# Recognition of an EboA domain by a minibinder

The target was an EboA domain-containing protein from Alphaproteobacteria.

Target sequence: MPSATEVLRDVVLSRAGDESEWVTAQLAALGQGAPERDLHIFLGLAPRRLGKADLDPTEDERTAAEAARPGWSLDGWSVDGAARVLALLVHAGQRPFAERFKDLRRTADAAEMIALYRGLPVYPEPETLHFEAGEGLRSNLKPVFEAIAHHNPFPRDHFDEHRWNHMILKALFVGSRLSPVVGLDERANPELARILREFAHERWAAGRPVTPELWRCVGPFATDGAALADLERALSEGGAGAKGAALALAASPAPEARRMIEGRPEADDIAAGRLDWTTLEAA

Starting binder sequence: MDEELKELFEEVLEIIKEDGGDDDDDDESYVRMFFRIIYTYYRDRGDEKKQKKIMKLYNKFFR

Folding the sequences together gives this model.
Amino acid sequence: MPSATEVLRDVVLSRAGDESEWVTAQLAALGQGAPERDLHIFLGLAPRRLGKADLDPTEDERTAAEAARPGWSLDGWSVDGAARVLALLVHAGQRPFAERFKDLRRTADAAEMIALYRGLPVYPEPETLHFEAGEGLRSNLKPVFEAIAHHNPFPRDHFDEHRWNHMILKALFVGSRLSPVVGLDERANPELARILREFAHERWAAGRPVTPELWRCVGPFATDGAALADLERALSEGGAGAKGAALALAASPAPEARRMIEGRPEADDIAAGRLDWTTLEAA
Amino acid sequence: MDEELKELFEEVLEIIKEDGGDDDDDDESYVRMFFRIIYTYYRDRGDEKKQKKIMKLYNKFFR
Repeated sequence: MPSATEVLRDVVLSRAGDESEWVTAQLAALGQGAPERDLHIFLGLAPRRLGKADLDPTEDERTAAEAARPGWSLDGWSVDGAARVLALLVHAGQRPFAERFKDLRRTADAAEMIALYRGLPVYPEPETLHFEAGEGLRSNLKPVFEAIAHHNPFPRDHFDEHRWNHMILKALFVGSRLSPVVGLDERANPELARILREFAHERWAAGRPVTPELWRCVGPFATDGAALADLERALSEGGAGAKGAALALAASPAPEARRMIEGRPEADDIAAGRLDWTTLEAA
Repeated sequence: MDEELKELFEEVLEIIKEDGGDDDDDDESYVRMFFRIIYTYYRDRGDEKKQKKIMKLYNKFFR
């Protein structure tokens, strides 16, 4: 099975055209321990040499990426962005990987920062990259935040619970969708459910809508009267809010939760497979 | 001026020229490359004062 490095190499070279010899020679030198100066030259030339077109991965390429890292996606990547990640990954540099990443992050523009963060799942020594991941999550640029939060298995595989919960809360705060978060249901936890209910209360107090996706992370832990009352309030909102609340109640282990949606059209739609989080998100 | 740094600067300018950079709208990519190379030069020599100076100039240029 191809490694993540081999997947990236194949997608970059298949799109390099007349530049494929240059790319191959540069990557070989970097892999043999070329100085960091040569990495910076490669990164500086990549946009002009390779262009900035979307990769637009084929089905085979999507399958290879998933096989290399479950949850990892090349959708939305650019050719030069993929080349930057590949070069950094291949470079047999003298300094620790995290220090080389940090220097690039500190001097990257937004497009390069997005590309570098999309590479997180495949970089070596992931335990050394928590600070850098945190820096990306603190960005005021939503696309930089989403380079970590969406279609990226690094948070699923490496965040502790506190950092995970903070990422989910920030996504809701900045209006980022939750469905593209890899491991969303797998990493749901009681503390996150508590935090999200508090966020919903703040939204309601301000007269603001609560996005239905919020309840996806609450439902499995909604077993006490206060949590069930919050979901009952969301049911009374009708529309997408009621659908989200019904999906959450259907996921609750509490017998009362099932009775709360009994006889409602949402319960019928869930049982028939007409309503799930995917169909709700599309609305 | 450090003779080694001057030679590095002239080498980088030659690379940009060969890449066709004088008719390119991607000047920021070349400027970023130049700052990274100079920063790396001083970092590798342990010159913290120059490292800080280069980062200050970078931040003023790109802020």

All structures and effects described here were predicted by computation and judged at the binding interface, not measured.

## The middle helix opposite target R37 and H40

The binder mutant T40E + N59D was predicted to come out behind the parent, at this point the starting design. T40, on helix 2, had formed a hydrogen bond with target H40. The longer glutamate gave this up, lying against target E36 and R37 and bonding to the R37 backbone, while binder I37 picked up contact with target H40. Position 59, on helix 3, had no lasting contact in either form. A new negative charge beside target E36 may have been unfavorable, but the two mutations were not tested apart.

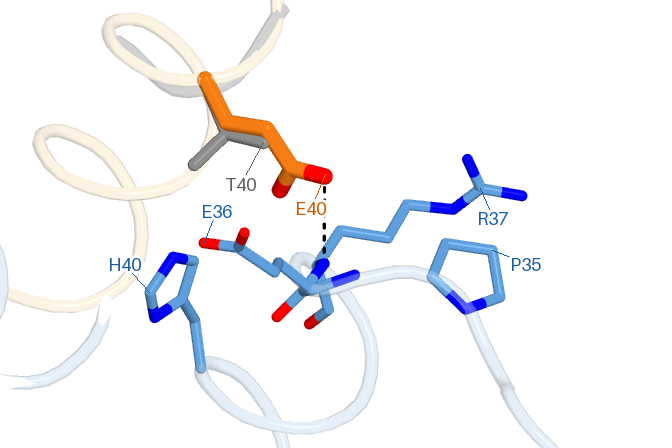
T40E beside target E36, R37 and H40, with the old side chain in gray, the new one in orange and target residues in blue. Here and below, any dashes link polar atoms that lie close in one sampled model; the text goes by what most predictions agree on, which may be fewer bonds.

Mutant I37V preserved predicted binding. The binder's isoleucine, also on helix 2, had rested against target R37 and I41; valine, one carbon shorter, reached only R37. Binder I15 gained a contact with target L45, which may have offset the small loss of nonpolar surface. The parent was kept.

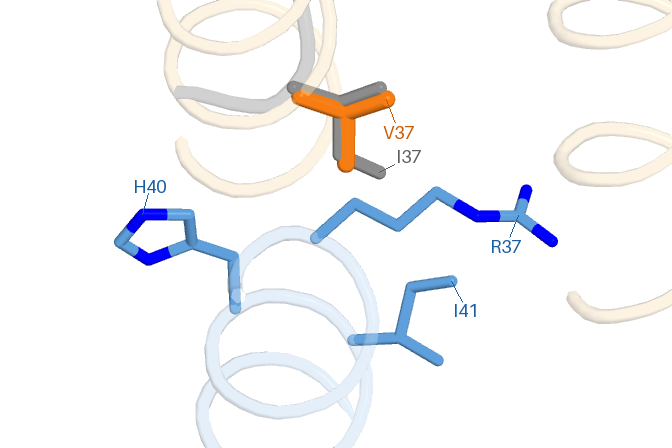
I37V with target R37, H40 and I41.

The computed verdict on T40G was essentially unchanged binding, and it was not adopted. Glycine removed the hydrogen bond to target H40 and put nothing in its place. That bond therefore appeared dispensable, and its loss alone was unlikely to explain the setback with T40E + N59D.

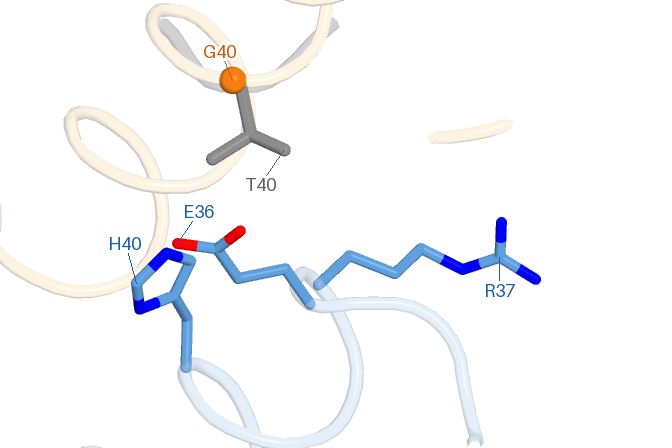
T40G with target E36, R37 and H40.

## The first helix and target R37

Modelled engagement of the target by the E11Q + D24S mutant stayed about the same. Binder E11, on helix 1, had formed a salt bridge with target R37, and the neutral glutamine made no persistent contact. Position 24, at the start of helix 2, stayed clear of the target as either residue. The bridge seemed to contribute little, as is common for ion pairs that compete with water. Neither mutation was retained.

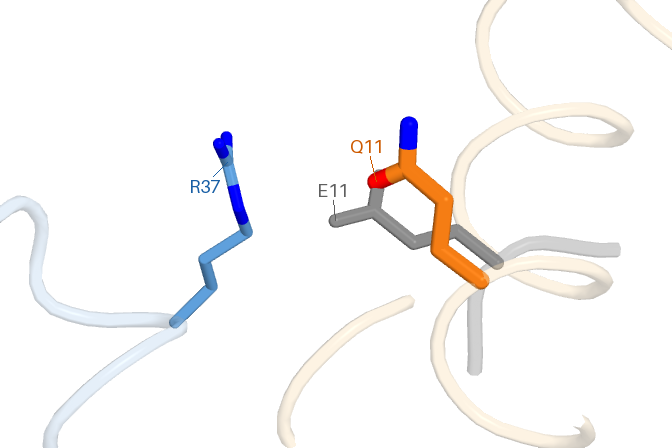
E11Q with target R37.

## The regions around target T107 and R48

In the D19L + R36L mutant, predicted recognition of the target was far poorer than in the parent. Binder R36, on helix 2, had lain against target H40, L104 and T107, donated hydrogen bonds to the L104 and T107 backbones and the T107 side chain, and paired with E112. Leucine touched target H40, D103 and T107 but could make none of those polar links.

At the end of helix 1, binder D19 had contacted target L45, bonded to R48 through the backbone and formed salt bridges with R48 and R49. Leucine kept the backbone bond and leaned on both arginines without complementing their charge. The binder's E11 salt bridge also disappeared, and nonpolar contacts along helix 1 shifted. Either mutation could have contributed to the large decline.

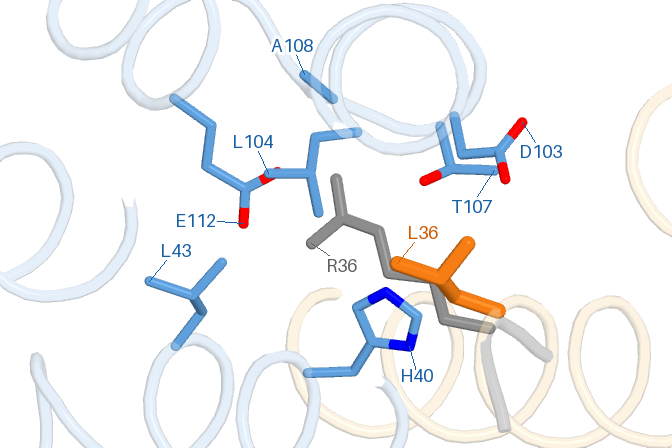
R36L with target H40, D103, L104, T107 and E112.

The D19L + R36Q mutant was also expected to fall behind the parent, though less severely. Binder L19 again lay against target R48 and R49, now without the backbone bond, and binder D26 gained a salt bridge with R48. Glutamine at binder position 36 formed hydrogen bonds with target H40 and T107 but lacked the links to L104 and E112. Since this mutant differed from the previous one only at position 36, the comparison suggested that a polar group suited the site better than a purely nonpolar one.

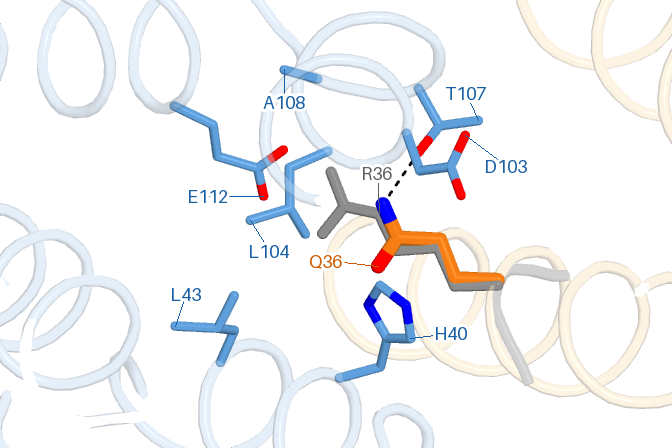
R36Q with target H40, D103, L104, T107 and E112.

Mutant G20K + R36M showed greatly diminished binding in the prediction. Binder G20, in the loop after helix 1, had made a backbone hydrogen bond to target R48. With lysine there, both this bond and the neighboring one from D19 vanished. Methionine at position 36 retained only packing against target H40 and T107. Binder R32 switched its salt bridge from target D109 to E112, the partner R36 had vacated, and the T40 hydrogen bond was lost. Length and flexibility seemed a poor substitute for arginine's charged tip, although G20K may have shared the blame. The starting design remained the parent.

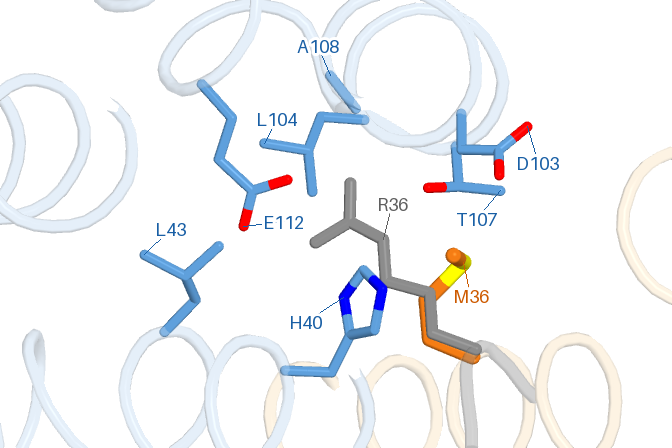
R36M with target H40, L104, T107 and E112.

For Y30A + Y58F, the predicted verdict was little change in binding, and neither mutation was carried forward. Binder Y30, on helix 2, had only grazed target G44, L45 and R48, and alanine merely brushed R48. On helix 3, Y58 had rested on target T107 and bonded to its backbone; phenylalanine, lacking the hydroxyl, kept only the packing. The binder also lost the E11 salt bridge and both backbone bonds to target R48, while D25 gained a bridge to target K52. These polar contacts could apparently be rearranged at little net cost.

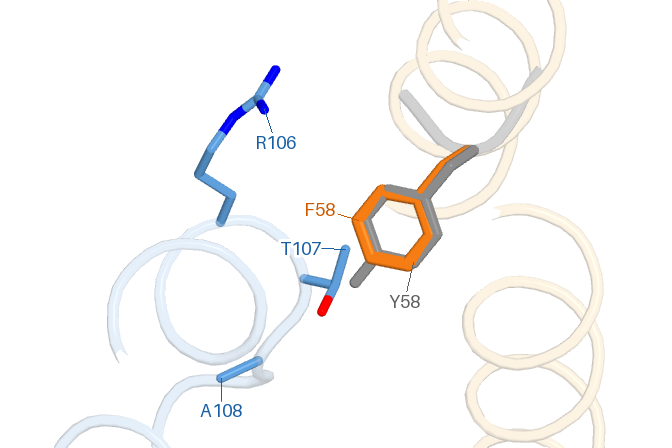
Y58F with target R106, T107 and A108.

## The flanking helices away from the contact surface

Engagement of the target by the F9L mutant was predicted to strengthen, and it became the new parent. Neither phenylalanine nor leucine at this helix 1 position made a stable contact with the target, so the contacts did not explain the gain. The smaller side chain may have altered how the binder's own helices settled together.

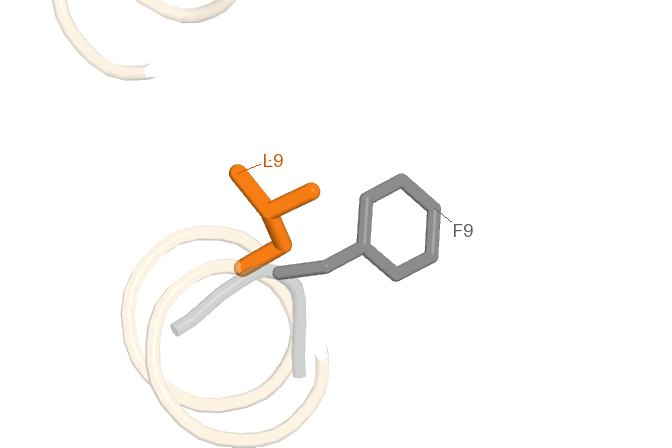
F9L, with no target residue close enough to be drawn.

In the K56E mutant, computed recognition was about equal to that of the F9L parent. This helix 3 position had no lasting contact with the target before or after the charge reversal, consistent with a site indifferent to charge. The lysine was kept.

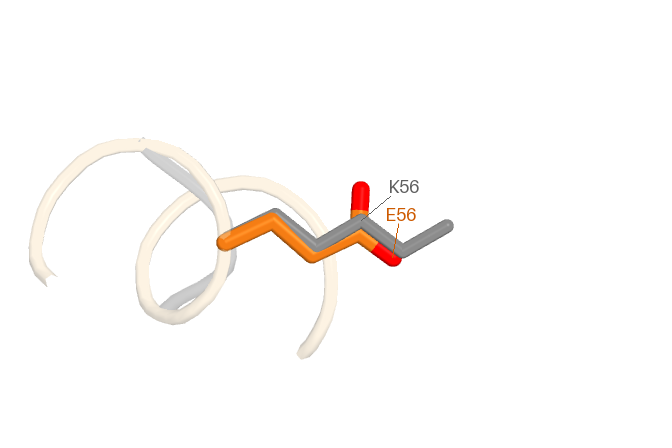
K56E, with no target residue close enough to be drawn.

## The target surface from I41 to R49

The M33G + Y39D mutant, with both mutations on helix 2, was predicted to rank below the parent. Binder M33 had covered target I41 and G44, whereas glycine scarcely reached H40. Y39 had only skimmed target D103 and R106, and aspartate placed a negative charge close to D103. Binder V12 and Y30 gained contacts around the vacated patch, but binder I37 lost target I41 and M55 lost target R106. Reduced nonpolar burial, a less stable helix and charge repulsion were all plausible causes that this rejected mutant could not separate.

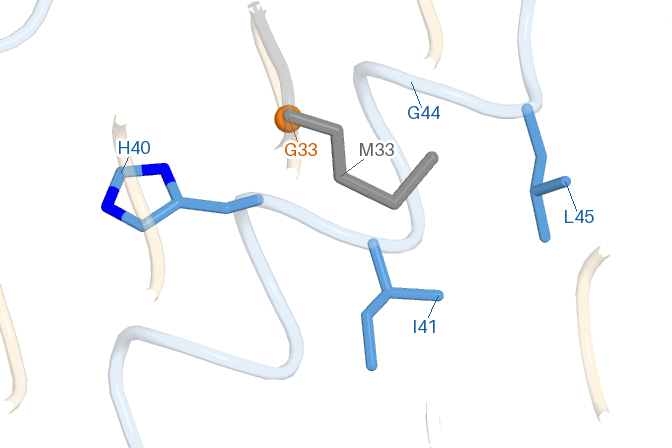
M33G with target H40, I41, G44 and L45.

Mutant D19Q left expected binding about where it was and was not adopted. Glutamine kept the contact with target L45 and the backbone bond to R48, but lost the packing on R48 and the salt bridge to R49. A negative charge thus seemed unnecessary here. This pointed toward position 36 as a source of the losses in the D19L mutants, though leucine at position 19 was never tested alone.

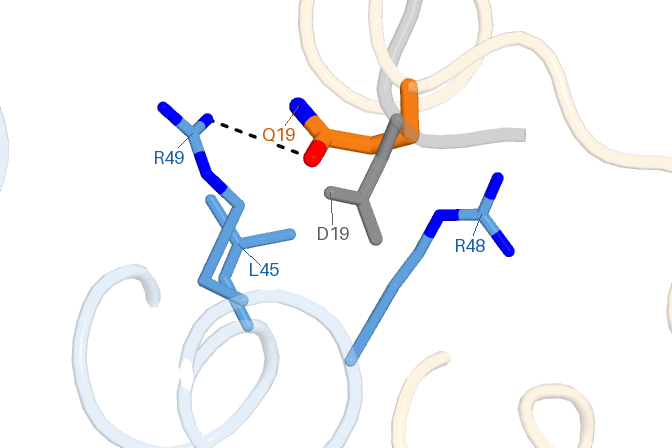
D19Q with target L45, R48 and R49.

## The target surface from R95 to E112

The modelled verdict on D47N + Y58H was improved binding, and both mutations joined F9L in the parent. Position 47, in the loop before helix 3, made no sustained target contact in either form. Histidine at position 58 did what tyrosine had done, resting on target T107 and bonding to its backbone. Meanwhile, binder R32 lost its salt bridge to target D109, and R36 its bond to the T107 backbone. The contacts offered no clear reason for the gain, and neither mutation could be credited alone.

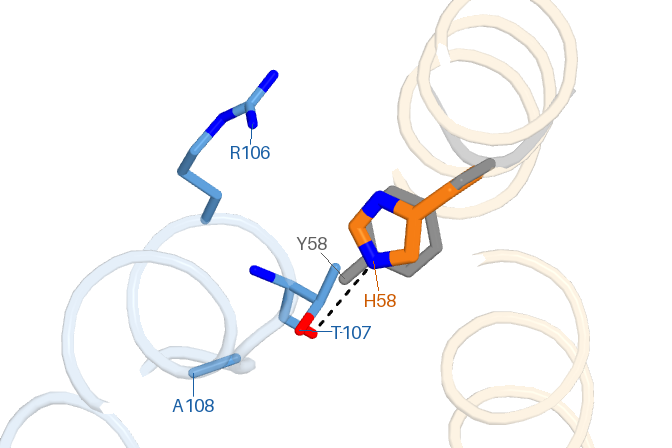
Y58H with target R106, T107 and A108.

Predicted engagement by the R36A + R43Y mutant waned, and the binder adopted a different pose. Binder R43, on helix 2, had formed salt bridges with target E36 and D103 while lying against the like-charged R95. In the new pose, tyrosine bonded to target H162 and lay against H162, N165, H166 and L169, while binder A36 touched target F173. The move suggested that one or both arginines had held the binder at its original site. The parent was retained.

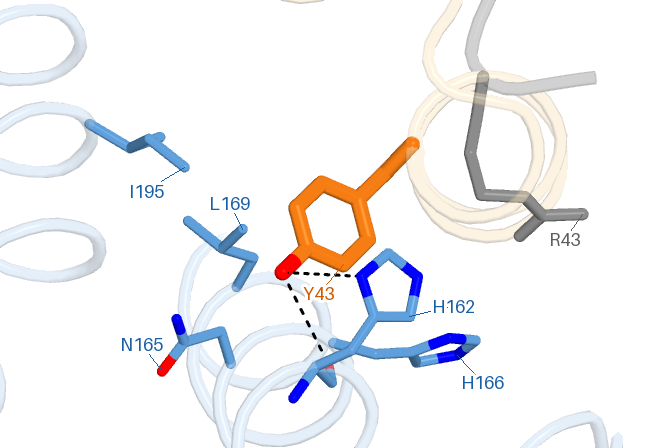
R43Y with target H162, N165, H166, L169 and I195, the old binder being laid onto the new pose.

## What the target favors

The best design carried F9L + D47N + Y58H. It was predicted to bind far better than the starting design, with a confidently modelled interface.

Final binder sequence: MDEELKELLEEVLEIIKEDGGDDDDDDESYVRMFFRIIYTYYRDRGNEKKQKKIMKLHNKFFR

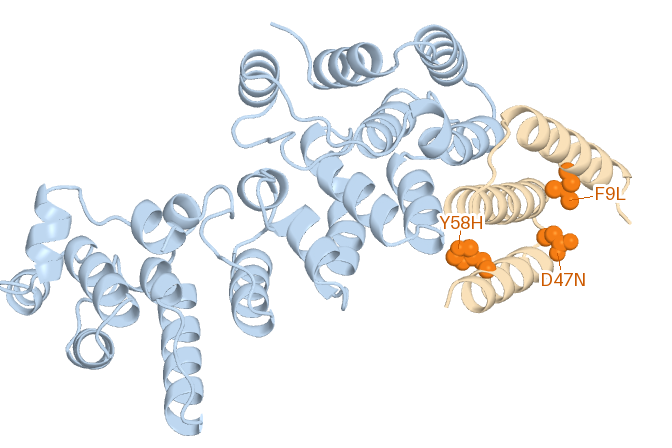
The whole final complex, with the target in pale blue, the binder in pale orange and the side chains that differ from the start as orange spheres.

The predictions favored arginine at binder position 36, packed among target H40, L104 and T107, donating hydrogen bonds and pairing with E112. Every mutant that replaced it fared worse, although each carried a second mutation. The models also supported keeping R43 opposite target E36 and D103, and nonpolar side chains at binder positions 15, 33 and 37 over target I41, with valine tolerated at 37. At position 58, an aromatic ring against target T107 was common to all the accepted or neutral mutants. Leucine was preferred to phenylalanine at position 9, outside the interface.

The charges at binder positions 11, 19 and 56 and the hydroxyl at 40 appeared optional. The predictions argued against nonpolar replacements for R36 and, more tentatively, against stripping the side chain from M33 or placing acidic residues at 39 and 40, beside target D103 and E36.